User: I have a 68-residue minibinder against N-acetylglucosaminyldiphosphoundecaprenol N-acetyl-beta-D-mannosaminyltransferase from Clostridiaceae. How does the starting design sit?

Target sequence: MKTEMLGYSVFNGSKEELLNIIDKYEKVNIISGNPEVLYNGLNNEELFKNFTDKDSIIIPDGVGVVLASKIIKSPVKEKIAGIEVMDSILKKCNENGKAVYLLGTTEDVLKECERKLLIKYKNLNIVGKHNGFFDMDSCKDILEAIRESRPYALFIAMGCPRQEKFISKYMNELPCKIYMGVGGSFDVFAGKVKRAPRWMINCNLEWLYRVAKEPYRIKRLASIPKFLLKVALNKRSY

Starting design: MEELLKLLDKMEPKDLLYVLINITFQVYFGMDNEKIKKILKWLKKKLKNYPKYQKKYEKIIEEFKKIR

Predicted complex (target, then binder):
Amino acid sequence: MKTEMLGYSVFNGSKEELLNIIDKYEKVNIISGNPEVLYNGLNNEELFKNFTDKDSIIIPDGVGVVLASKIIKSPVKEKIAGIEVMDSILKKCNENGKAVYLLGTTEDVLKECERKLLIKYKNLNIVGKHNGFFDMDSCKDILEAIRESRPYALFIAMGCPRQEKFISKYMNELPCKIYMGVGGSFDVFAGKVKRAPRWMINCNLEWLYRVAKEPYRIKRLASIPKFLLKVALNKRSY
Amino acid sequence: MEELLKLLDKMEPKDLLYVLINITFQVYFGMDNEKIKKILKWLKKKLKNYPKYQKKYEKIIEEFKKIR
């Protein structure tokens, strides 16, 4: 259930199959597989080692990764949106009493995200939260708060590559089962950013909606062709 | 659809070029439907007003097809 590209193993299955496989891990890092994240791993040896580790799962979260899988003729079964994986994990945590810790974004967005999650999931056990504005090289208090609260799942919304670097650096020192960099998902749960209409998501156009609504994402428009070119050239090397 | 096209109409032609390229990749690899085809047609029509970017689009797609 894997598609190989650029030295990465990308999950190739349904979301339901993914959730079942996650349950089998003692400790797992769920990585949103999109061109930006995977490029950062190619340019950082420690990230690449983490992204290719046996305890990491790269999900096909971006249209660029889905397109790349078609170029190498090993198409992924479906695009798996990280926010939907996060929501499914939250639903299970709510049902099973599993603890969750929310790390990232601004203080105001974080508070609203927590409030709305508790409305959606009345029994959700959020054991702690902290905004994303801290020195990653000097964050002992945050790490201790996470250790003491012993979350089952740690969701990190600090953007790429900061959230992936945090997990790579500290995952082995923390007691959580699930580690997941979720980017802008806290903003969506907080109602600060609307997710694309369902018809656009179903057409693999969520990237277009985001660029149209959030002009700072325009820089990402070229990343898809660049990623596809790199995959195509790597394919020919085999 | 109408709301998306209004947002795209506000974008700079250089950015619309890359939107068109990315949509073209989706069509080329069979990730299309009638809505995507409408967006593609609209983008191509819009870029006809900017011949330099239309020419760049054609060159980029041609070069991509050669290396695939």

Advisor: It lies against a largely hydrophobic, helical surface. Every structure and outcome here is a computational prediction, not a measurement.

The binder's second helix runs through the middle, with Val19, Ile23 and Phe25 against target Leu208, Trp207 and Pro225, respectively. Binder Asn22 hydrogen-bonds to the backbone of target Leu221, and binder Gln26 to target Trp207 and the backbone of Cys203 and Asn204. Binder Phe29 and Met31 cover the target helix bearing Leu67 and Lys70, while the other three binder helices line the edges.

User: What does M1Q/I23K/I67H do?

Advisor: It is predicted to destabilize the complex greatly, so the starting design stays the running best. Binder Met1, Ile23 and Ile67 originally touch target Trp199, Trp207 and Leu229, respectively. With all three made polar, the binder cannot be placed reliably. Burying lysine near Trp207 could be costly, but no mutation is tested alone.

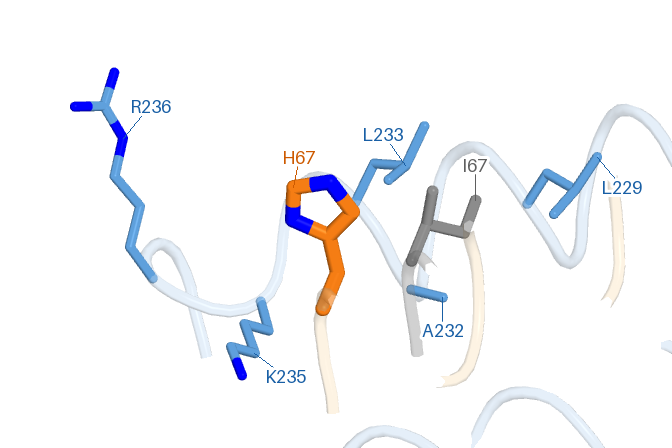
I67H near target Leu229 and Ala232, with the old side chain gray, the new one orange and target residues blue. Dashes in these pictures mark polar contacts in a single prediction; only those that persist from model to model count as bonds in the text.

User: How about V19N/F64S?

Advisor: Strong destabilization is predicted. Binder Asn19 still meets target Leu208 and Leu221, but offers a polar amide to hydrocarbon side chains. Binder Ser64 lacks phenylalanine's reach to target Leu228, and binder Ile67 loses Leu229. New contacts from binder Met11 and Ile39 apparently cannot compensate.

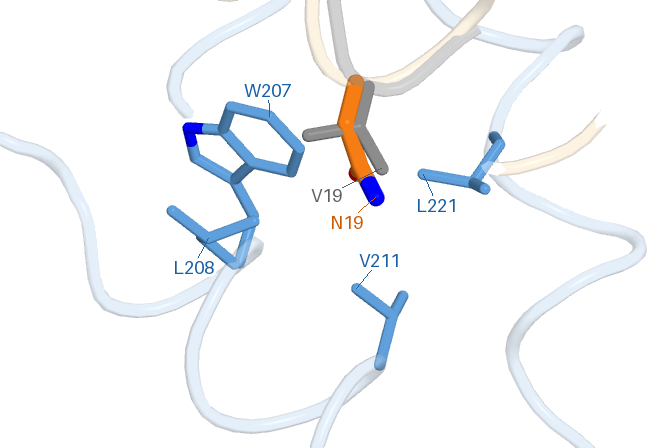
V19N among target Trp207, Leu208, Val211 and Leu221.

User: And N33S alone?

Advisor: Predicted stability is essentially unchanged, and the mutation is not kept. Asparagine and serine in this binder loop both just graze target Cys203, so there is probably little to gain or lose.

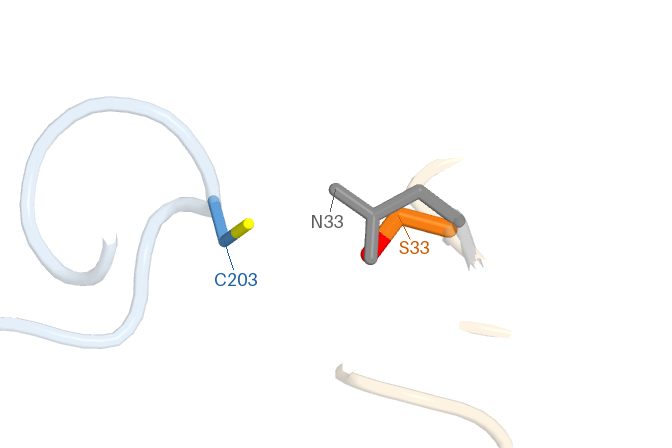
N33S beside target Cys203.

User: What happens with I36V?

Advisor: It is predicted to destabilize the complex. Binder Ile36 touches target Cys203 and Leu205, whereas valine, one carbon smaller, keeps only Leu205. Binder Gln26 also loses target Leu67. In this background, the trim seems to loosen the packing.

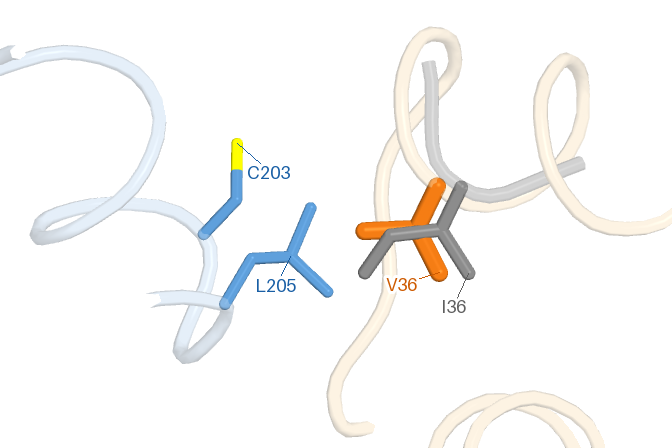
I36V with target Cys203 and Leu205.

User: What about L7G/M11L?

Advisor: The pair is predicted to destabilize the complex severely. Binder Leu7 rests against target Ala212 and Lys213, while glycine hardly reaches Ala212 and may weaken the helix. Binder Leu11 engages target Val211 and Ile218, where methionine had only faint contacts, but binder Met1 and Ile67 lose their partners.

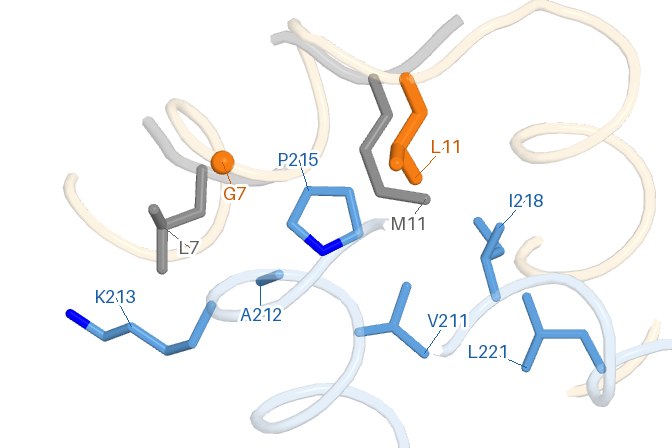
M11L and L7G near target Val211, Ala212, Lys213 and Ile218.

User: How does I21L/F25V/F29D fare?

Advisor: A large destabilization is predicted, with no dependable binding arrangement. Beforehand, binder Ile21 and Phe25 share target Pro225, Phe25 also meets Leu228, and binder Phe29 covers target Leu67, Lys70 and Ile71. Aspartate may suit that mostly greasy patch poorly despite the lysine, and valine favors helices less than phenylalanine does.

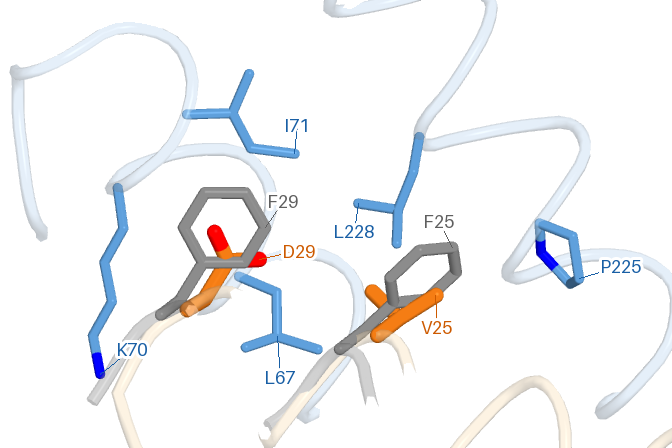
F29D and F25V near target Leu67, Lys70, Ile71, Pro225 and Leu228.

User: What comes of D15F/F25M/M31N?

Advisor: This design is predicted to destabilize the complex. Binder Phe15 and Met25 retain their predecessors' partners. Binder Asn31, however, trades methionine's contacts with target Val66, Leu67, Lys70 and Asn204 for a hydrogen bond to the Cys203 backbone, which binder Gln26 loses. That looks like a poor exchange, though the other mutations may contribute.

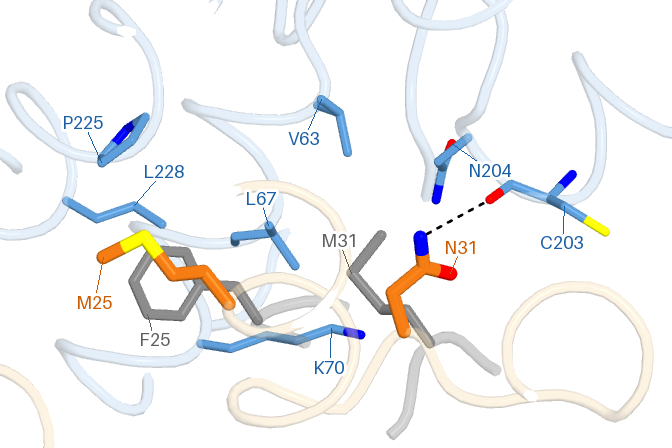
M31N and F25M with target Leu67, Lys70, Cys203, Asn204, Pro225 and Leu228.

User: And N22Q/Q26L?

Advisor: These are predicted to destabilize the complex sharply, leaving the binder's placement uncertain. Binder Asn22 and Gln26 supply hydrogen bonds to the target backbone and Trp207. Leucine's side chain cannot form them, and a longer amide at 22 may miss the target Leu221 backbone. These bonds plausibly hold the central helix in register.

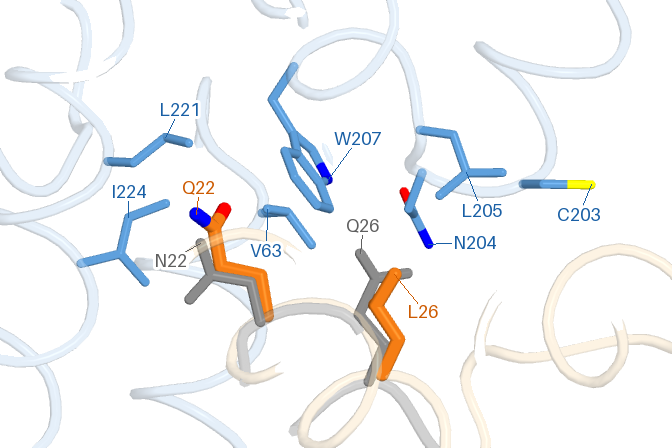
Q26L and N22Q near target Cys203, Asn204, Trp207 and Leu221.

User: What does N22L/K35M/F64T give?

Advisor: The prediction is a less stable complex. Binder Leu22 keeps target Trp207 but loses Ile224 and the Leu221 hydrogen bond. Binder Met35 retains target Trp199, while binder Thr64 and Phe25 both lose Leu228. Binder Tyr18 now bonds to the backbone of target Leu221 and Ala222, perhaps offsetting part of the loss.

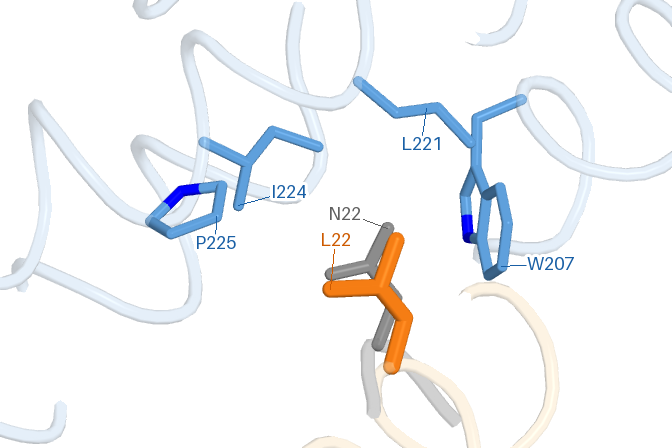
N22L with target Trp207, Leu221, Ile224 and Pro225.

User: What about F25L by itself?

Advisor: It is predicted to stabilize the complex and becomes the running best. Binder Leu25 keeps target Pro225 but gives up Leu228. Elsewhere, binder Ile39 gains target Leu208 and binder Ile67 loses Leu229. The contacts do not clearly explain the gain, although a smaller, helix-friendly side chain may let the binder settle better.

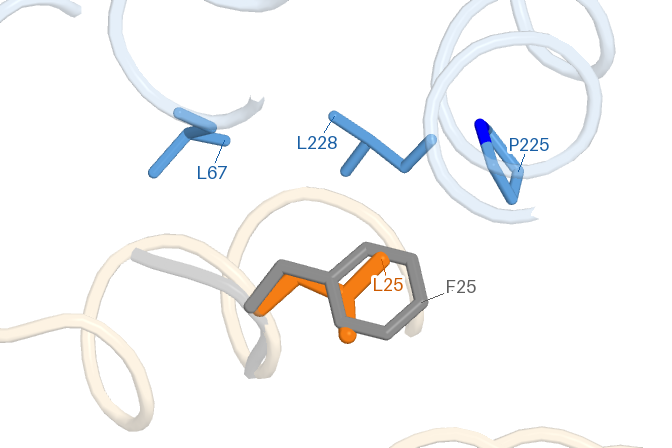
F25L near target Leu67, Pro225 and Leu228.

User: With Leu25 in place, how does L7E/I23W do?

Advisor: It is predicted to destabilize the complex substantially. Binder Glu7 keeps target Ala212 but loses Lys213, despite their opposite charges. Binder Trp23 meets target Leu205 and Leu208 instead of Trp207, and binder Ile39 loses Leu208. The large ring may crowd a space that isoleucine fits.

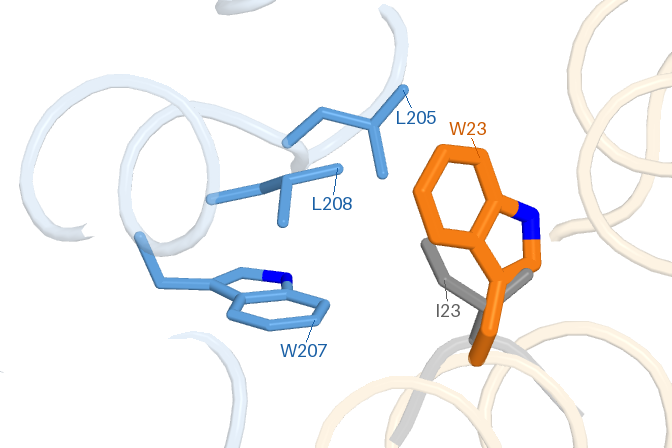
I23W among target Leu205, Trp207 and Leu208.

User: And L17A/Y18Q?

Advisor: Together they are predicted to stabilize the complex, and both join the running best. Binder position 17 has no persistent target contact either way, and Gln18 meets target Leu221 and Ala222 just as tyrosine does. Binder Glu3 even loses a salt bridge to target Lys213, and binder Asn22 loses Ile224. The contacts leave this gain unexplained.

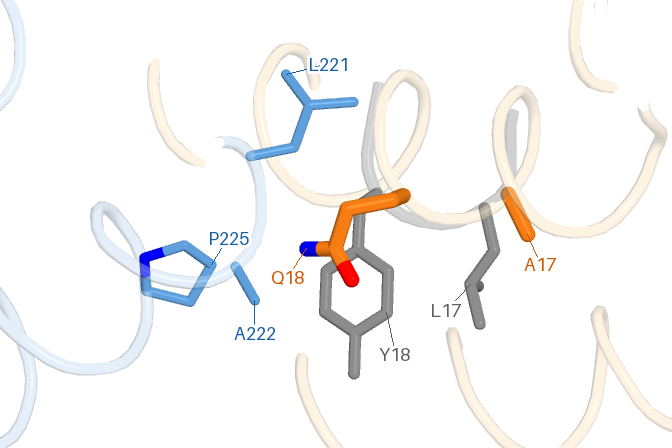
Y18Q and L17A near target Leu221, Ala222 and Pro225.

User: What is the effect of L7I/M11F/M31L?

Advisor: Predicted stability stays about level, so the running best stands. Binder Ile7 loses target Lys213, while binder Phe11 adds Val211 to its Ile218 contact. Binder Leu31 keeps target Val66, Leu67 and Lys70 but drops Val63 and Asn204. These hydrophobic swaps may each matter little, or may cancel out.

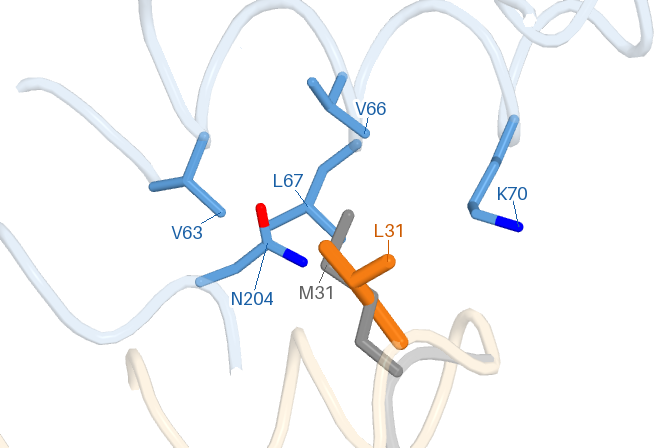
M31L with target Val63, Val66, Leu67, Lys70 and Asn204.

User: How about M31L/N33S/I36V?

Advisor: This combination is predicted to stabilize the complex, and all three are carried forward. Binder Leu31 again holds target Val66, Leu67 and Lys70, and Ser33 still just brushes Cys203. Binder Val36 sits against target Leu205, which isoleucine only grazes in this background. Binder Gln26 leaves target Val63 and Leu67, gaining Asn204 contact and a hydrogen bond to the Cys203 backbone. Binder Lys35 also reaches Cys203.

The region may settle as a unit. Since I36V alone is unfavorable in the starting design, context evidently matters, and no single mutation earns the credit.

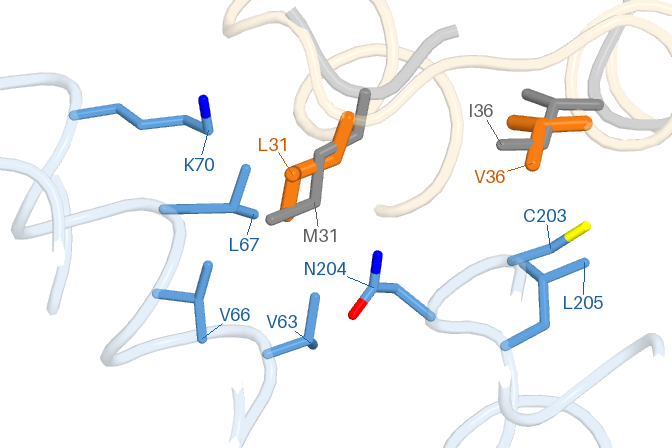
M31L and I36V near target Val66, Leu67, Lys70, Cys203 and Leu205.

User: What does L8S/K35L do?

Advisor: It is predicted to destabilize the complex heavily. Binder Leu8 touches target Leu208, which serine no longer holds. Binder Leu35 keeps target Trp199 but loses lysine's contact with Cys203. Binder Met1 and Leu7 also lose contacts, suggesting that the first helix loosens.

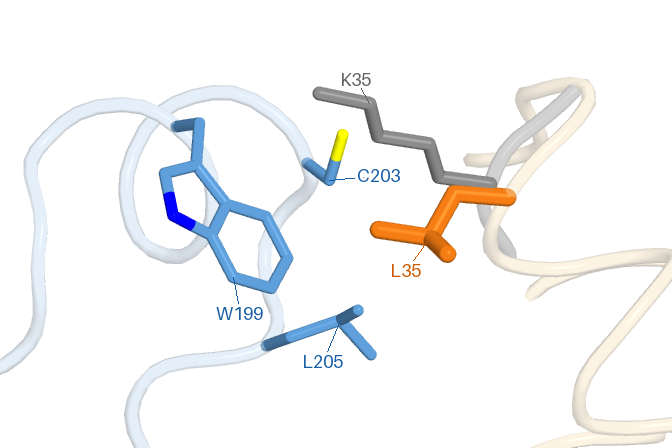
K35L beside target Trp199, Cys203 and Leu205.

User: And Q18M/V19I/Q54E?

Advisor: No appreciable change in stability is predicted, and they are not kept. Binder Met18 and Ile19 both add target Ile218 to their existing partners, while binder Asn22 loses Pro225. Position 54 makes no lasting target contact before or after. Extra hydrophobic contact evidently need not bring a gain.

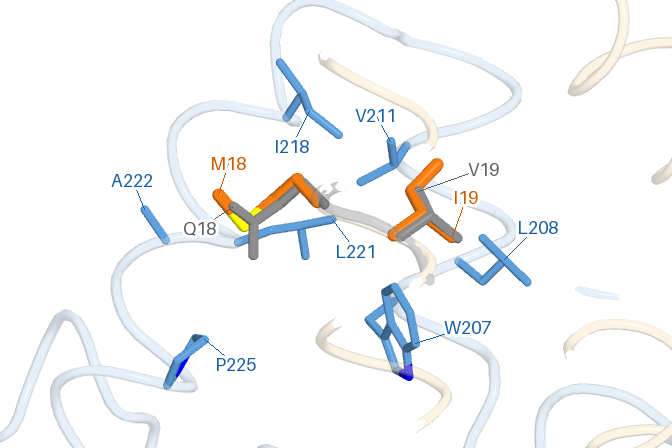
V19I and Q18M near target Trp207, Leu208, Ile218, Leu221 and Ala222.

User: What about L8I?

Advisor: The complex is predicted to be about as stable as before, so leucine stays. Binder Ile8 only skims target Leu208 and Ala212, whereas leucine meets Leu208 more fully. Remaining hydrophobic may be enough here.

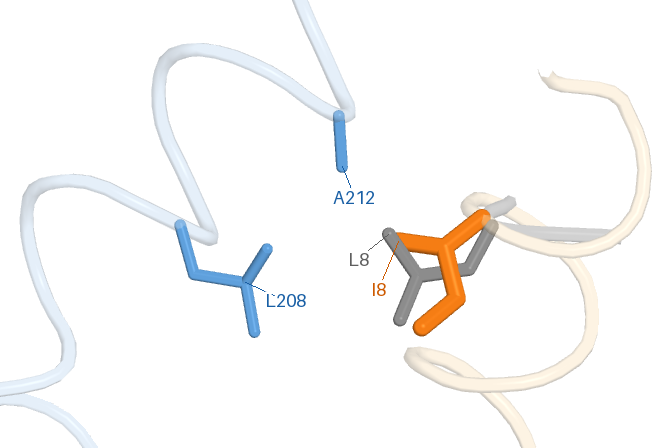
L8I beside target Leu208 and Ala212.

User: How does M1A/Q18D fare?

Advisor: It is predicted to destabilize the complex. Binder Ala1 still touches target Trp199, but Asp18 exchanges glutamine's contacts with Leu221 and Ala222 for faint ones with Ile218 and Leu221. Binder Asn22 loses target Pro225, and binder Lys35 loses Cys203. A short, charged side chain probably suits this nonpolar patch poorly, though M1A may share the blame.

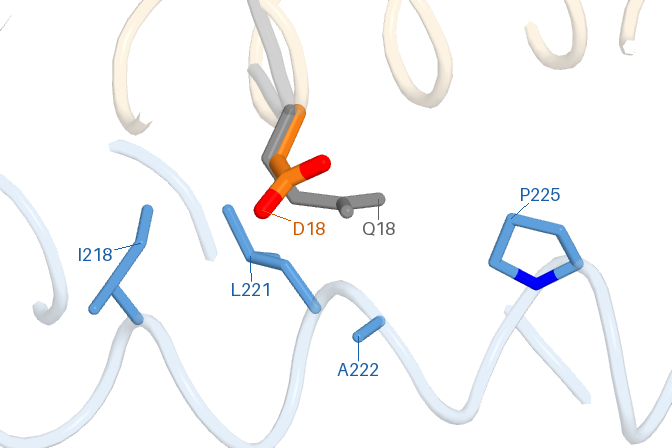
Q18D near target Ile218, Leu221, Ala222 and Pro225.

User: Which design is best overall?

Advisor: The one carrying L17A/Y18Q/F25L/M31L/N33S/I36V. It is predicted to stabilize the complex greatly relative to the start, with a confidently modelled interface.

Final design: MEELLKLLDKMEPKDLAQVLINITLQVYFGLDSEKVKKILKWLKKKLKNYPKYQKKYEKIIEEFKKIR

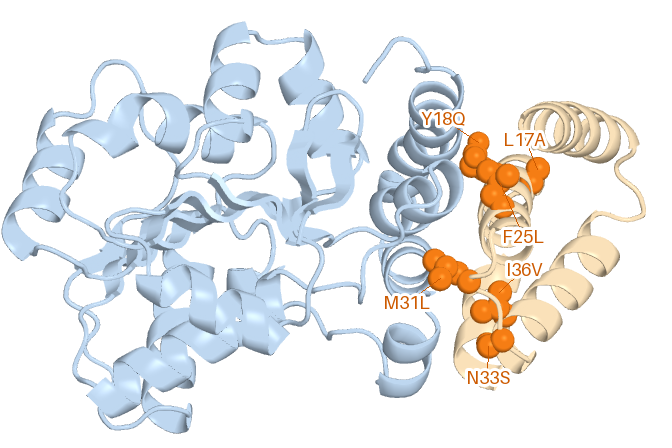
The whole final complex, with the target pale blue, the binder pale orange and side chains that differ from the start as orange spheres.

User: What does this target want from a binder?

Advisor: The predictions favor a hydrophobic face surrounding precisely placed amides. Binder Asn22 bonds to the backbone of target Leu221, and binder Gln26 to target Trp207 and the backbone of Cys203 and Asn204.

Around them, they favor moderate aliphatic side chains on the binder: valine or isoleucine at 19 and isoleucine at 23 against target Trp207, leucine at 25 against Pro225, and leucine at 31 against Val66, Leu67 and Lys70. Valine at 36 suits target Leu205 when accompanied by binder Leu31 and Ser33. Position 18 accepts glutamine or methionine. At the edges, the best design retains binder Leu7, Leu8, Phe29, Lys35 and Phe64.

The predictions disfavor designs that replace the amides at 22 and 26 with leucine, put lysine or tryptophan at 23, or bring small or polar residues to hydrophobic positions 7, 8, 19, 29, 31 and 64. Those warnings come from combined mutations, so each individual cost remains uncertain.